Scientist: The target is a histidine kinase from Thermodesulfobacteriota, possibly just one domain of it, and the binder is a nanobody, numbered sequentially along its chain.

Target: MDLFQLREQFSRDGILMCFNGPFSHSIIEEIGIAIRNHLAAENIARMAVQDVFAVYIEMTQNARNYLTRRDISPAEAGSATIVIARRDEFYSVTSGNVILNDDVEQLRTRIDHIKAQAPDELKKLIRQQLRAEVQPGAMGAGIGLMEMAKRASGRLEYSVRPVDGRHSFFTLTAHI

Starting nanobody: EVQLVESGGGLVQAGGSLRLSCVASGIISGLYGMAWYRQPPGNERDWVATILFGDIDYADSVKGRFTVSRDNAKNTLYLQMNSLEPEDTATYYCWDKFRDIWGQGTLVTVSS

What is the site like?

Colleague: It is helical, with hydrophobic residues such as F53, I57 and L130 among many charged ones. All structures and outcomes here are predictions, with no measurement behind them.

Scientist: What about a mutant with L to P at position 52 and D to Y at position 57, both in CDR2?

Colleague: Predicted affinity decreases sharply. Binder P52 touches target E147, as the leucine does. Binder Y57 gives up the aspartate's salt bridge to target R127, instead lying against K123, I126, R127 and L130 and hydrogen bonding to E147 and K150. Proline may strain the loop, but neither swap can be singled out.

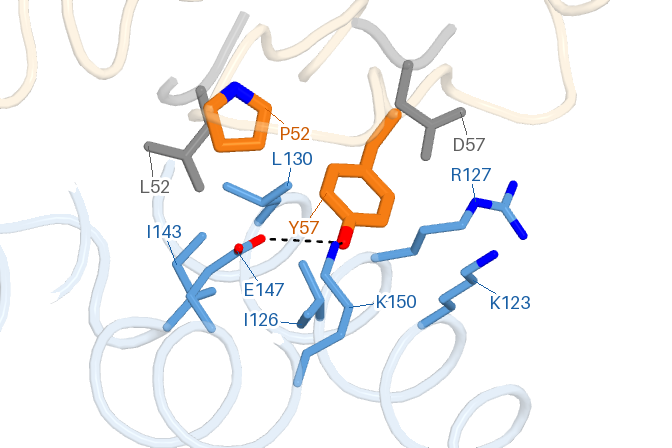
D57Y and L52P near target R127, E147 and K150, with old side chains gray, new ones orange and target residues blue. The close-ups each come from a single predicted structure, whose polar contacts are dashed; the text follows the consensus of the predictions, so the two can differ.

Scientist: And F to I at position 98, in CDR3?

Colleague: The calculation strongly disfavors it. The phenylalanine rests on target I57, E58 and Q61, whereas the isoleucine mutant cannot be placed reliably. A branched side chain may be a poor substitute for a flat ring here.

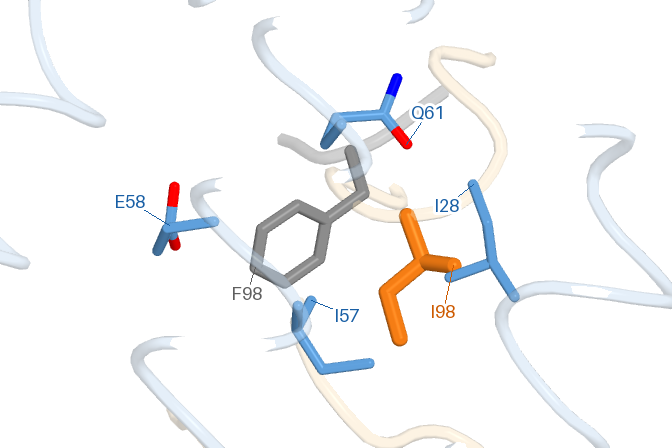
F98I with target I57, E58 and Q61.

Scientist: What about D to Y at position 55, in CDR2, with F to V at position 98?

Colleague: That is expected to hurt badly. The nanobody docks differently. Binder Y55 trades the aspartate's salt bridges to target K150 and R151 for a hydrogen bond to K150 and packing around I126 and L130. Binder V98 only grazes target H25 and Q61. Either swap could be responsible.

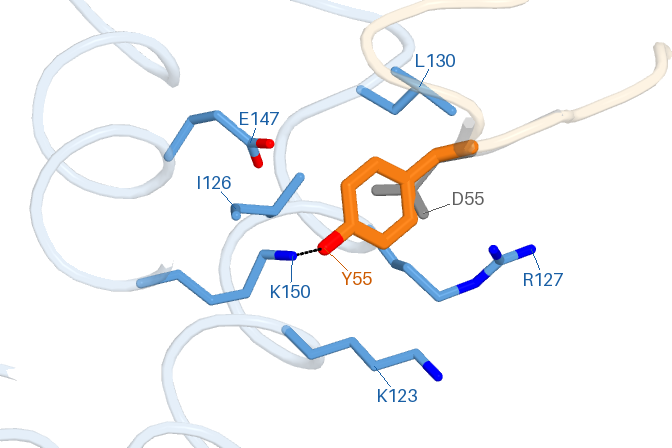
D55Y near target I126, L130 and K150, with the old binder laid onto the new pose.

Scientist: How does D to W at position 100, in CDR3, fare?

Colleague: Predicted affinity decreases steeply. The aspartate only brushes target G137, and no dependable pose emerges with tryptophan. Its bulk might disturb the loop, but the contacts don't settle that.

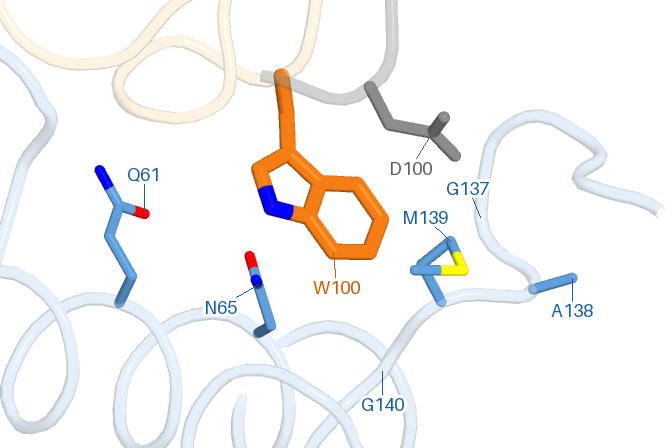
D100W with target G137, A138 and M139.

Scientist: And Y to E at position 32, in CDR1?

Colleague: The calculation favors it. The tyrosine packs against target F53; glutamate keeps that contact and adds a salt bridge to target R36, which probably explains the gain. This becomes the best design so far.

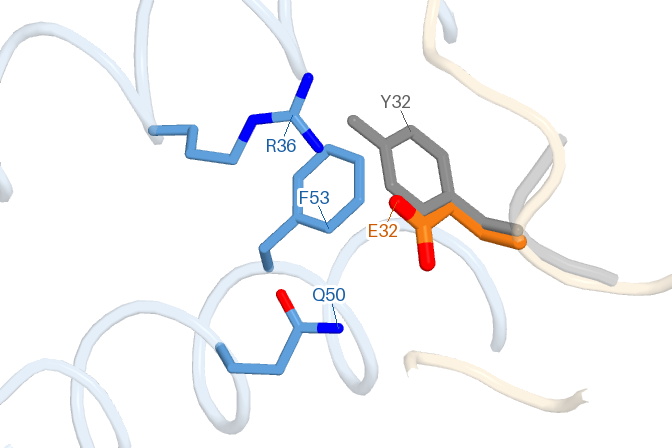
Y32E with target R36, Q50 and F53.

Scientist: On that design, what does F to H at position 98 do?

Colleague: It is expected to hurt a great deal. The pose shifts: histidine keeps target I57 and E58 but leaves Q61 for A54 and E147, hydrogen bonding to the latter. Binder I28 loses its hold on target E29 and E30. The new bond apparently cannot offset the rearrangement.

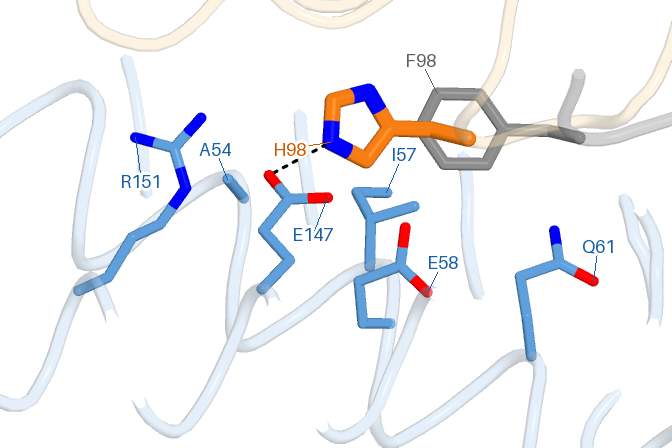
F98H with target I57, E58, Q61 and E147.

Scientist: What about K to R at position 97, in CDR3?

Colleague: Predicted affinity is essentially unchanged. Either positive side chain forms a salt bridge with target E58 and leans on I143. Elsewhere, binder W102 gains target P136, while binder I28 loses E29 and E30. Lysine stays.

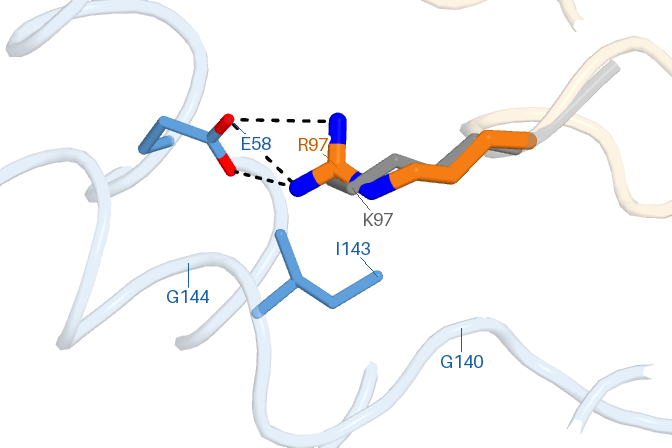
K97R with target E58 and I143.

Scientist: And that same swap with I to T at position 28, in CDR1?

Colleague: This pair is disfavored by the calculation. Binder R97 still pairs with target E58, though it leaves I143. Threonine hydrogen bonds to target E29 but lacks isoleucine's packing on E29, E30 and I33. Since R97 alone is neutral, threonine is the likelier cause, although lost packing is an incomplete explanation: the previous mutant sheds some without penalty.

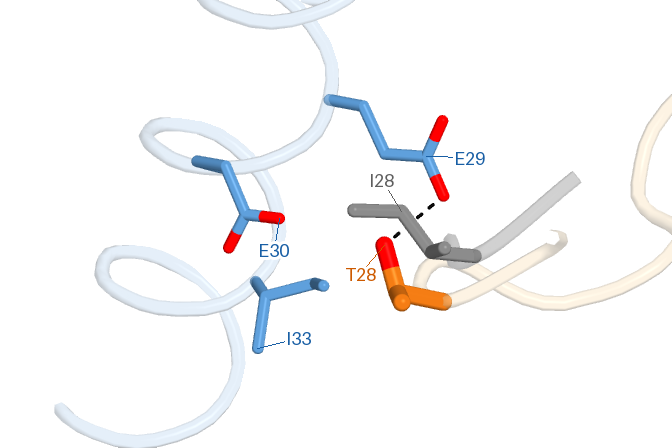
I28T with target E29, E30 and I33.

Scientist: What about F to Y at position 53, in CDR2, together with F to H at position 98?

Colleague: Predicted affinity increases. Binder Y53 keeps the ring's contacts with target F53, A54, I57 and E58, adds packing on Q50 and E147, and hydrogen bonds to E58. Binder H98 sits against target I57 and Q61 and hydrogen bonds to E58 and N65. Given how histidine fares alone, tyrosine seems to make the difference, perhaps by holding the pose. Both swaps enter the best design so far.

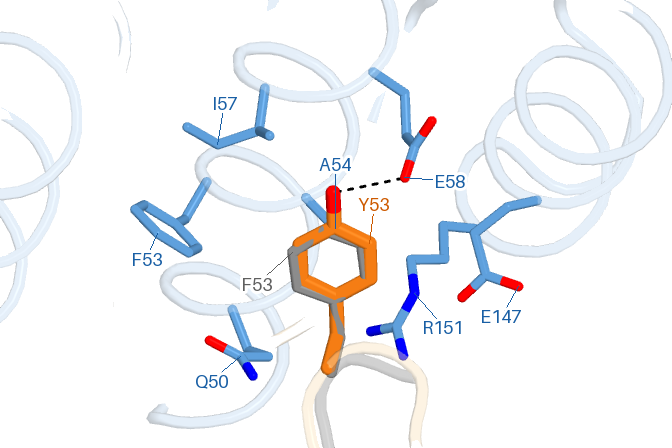
F53Y with target Q50, F53, I57, E58 and E147.

Scientist: And Y to P at position 53?

Colleague: The calculation disfavors that heavily. The nanobody adopts another pose, with proline against target K123, I126 and R127, away from the tyrosine's site around I57 and E58. Losing the aromatic ring and constraining the backbone could both contribute.

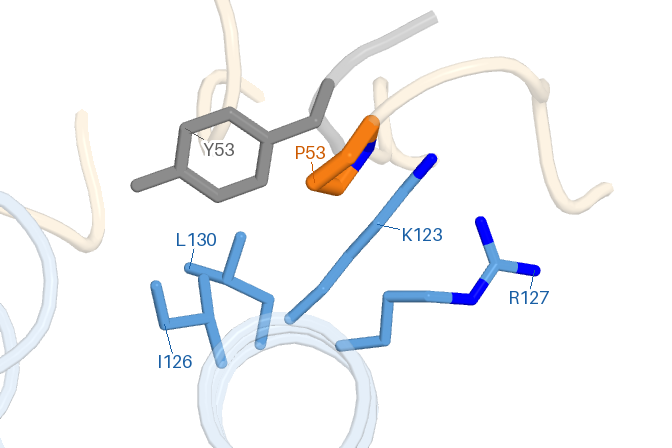
Y53P near target K123, I126 and R127, with the old binder laid onto the new pose.

Scientist: How about I to K at position 28, T to V at position 50 and D to Y at position 57?

Colleague: Together they are expected to help. Binder K28 leaves target I33 but keeps E29 and forms a salt bridge with E30, suiting that acidic patch. In CDR2, V50 touches target L130 just as threonine does, while Y57 exchanges the R127 salt bridge for packing on I126 and a hydrogen bond to K150. Binder H98 loses target E58 and Q61. No swap can claim the credit alone, but Y57 is evidently tolerable here, casting suspicion on the earlier P52. All three join the best design so far.

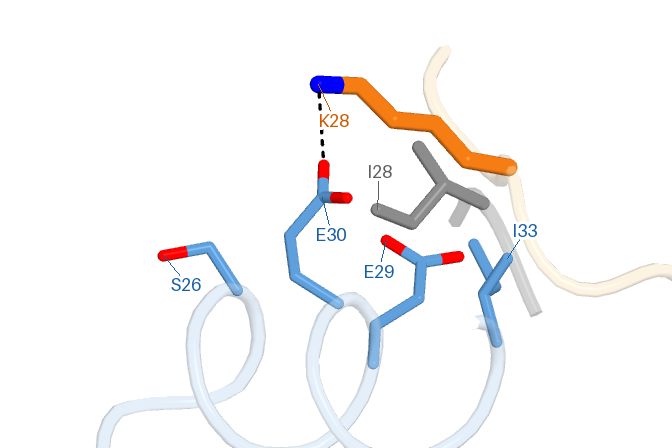
I28K with target E29, E30 and I33.

Scientist: What does Y to F at position 53 do now?

Colleague: Predicted affinity decreases greatly. The ring still packs on target F53, A54, I57 and E58, but the hydrogen bond to E58 goes, along with contacts to Q50, E147 and R151. Binder E32 also loses target Q50 and F53. Only a hydroxyl is removed, so it likely helps seat this region.

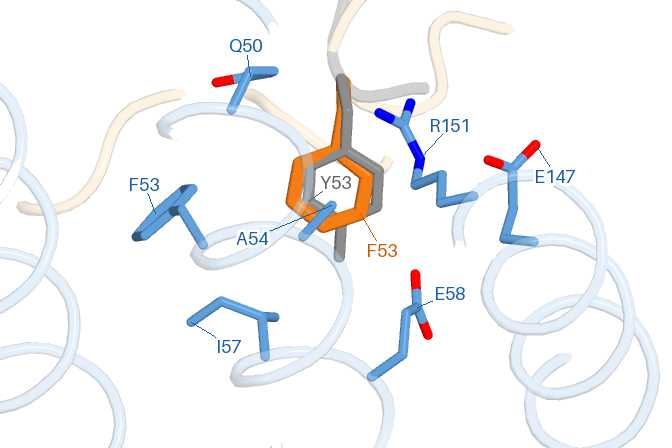
Y53F with target Q50, F53, E58 and R151.

Scientist: And Y to F at position 53 with K to Y at position 97?

Colleague: That is expected to hurt, though less than the phenylalanine alone. Binder F53 again lacks the hydrogen bond to target E58, but keeps its backbone bond to R151. Binder Y97 replaces the E58 salt bridge with a hydrogen bond, stays on I143 and bonds to the backbone of target G144, which may partly compensate.

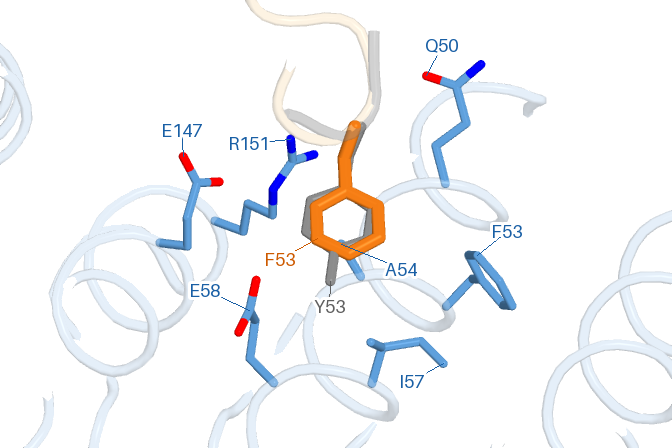
Y53F with target I57, E58 and R151.

Scientist: What about G to H at position 26 and K to N at position 28, in CDR1, plus H to E at position 98?

Colleague: The combination is strongly disfavored by the calculation. Binder position 26 scarcely reaches target E29 either way. Asparagine keeps the backbone bond to E29 but loses lysine's packing there and its E30 salt bridge. Binder E98 still touches target I57, yet brings negative charge near E58. Lost attraction and added repulsion are both plausible.

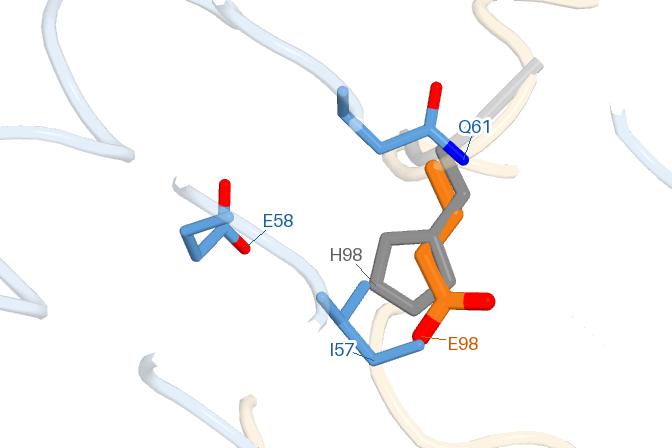
H98E with target I57, E58 and Q61.

Scientist: And E to H at position 32, with Y to A at position 58 and A to E at position 59 in CDR2?

Colleague: Predicted affinity decreases. Histidine stays on target F53, but swaps the R36 salt bridge for a hydrogen bond and loses Q50. Binder A58 retains the backbone bond to target R127, and E59, like the alanine, makes only glancing contact. Binder Y53 also loses target Q50 and I57. The missing salt bridge is a reasonable suspect, though it isn't isolated.

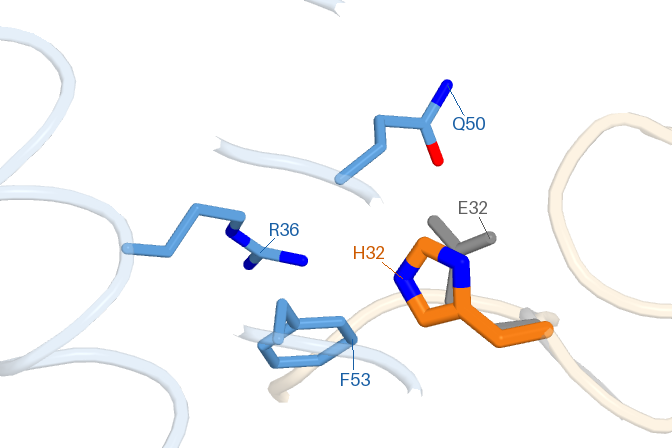
E32H with target R36, Q50 and F53.

Scientist: Which design is best overall?

Colleague: The one carrying K28, E32, V50, Y53, Y57 and H98. Its predicted affinity is far above the starting design's, and its interface is modelled with confidence.

Final nanobody: EVQLVESGGGLVQAGGSLRLSCVASGIKSGLEGMAWYRQPPGNERDWVAVILYGDIYYADSVKGRFTVSRDNAKNTLYLQMNSLEPEDTATYYCWDKHRDIWGQGTLVTVSS

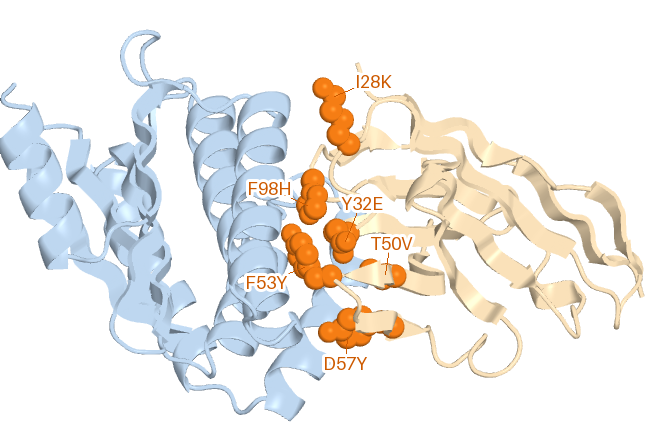
The final complex, with the target pale blue, the binder pale orange and side chains that differ from the start as orange spheres.

Scientist: So what does this target want from a binder?

Colleague: The predictions most clearly favor tyrosine at binder position 53, with its ring against target F53, A54 and I57 and a hydrogen bond to E58, and glutamate at binder position 32, facing target R36. Lysine or arginine at binder position 97 suits target E58. Binder K28, V50 and Y57 are supported only as a group.

The modelled interface also pairs binder R99 with target E29, D55 with K150 and R151, and D60 with R127, while framework W47 covers target L130 and R131.

Binder position 98 accepts a flat ring, though histidine is favored only alongside Y53. The predictions argue against isoleucine there, tryptophan at position 100, and proline or a return to phenylalanine at position 53. Less certainly, they discourage proline at 52, small polar residues at 28 and an acid at 98.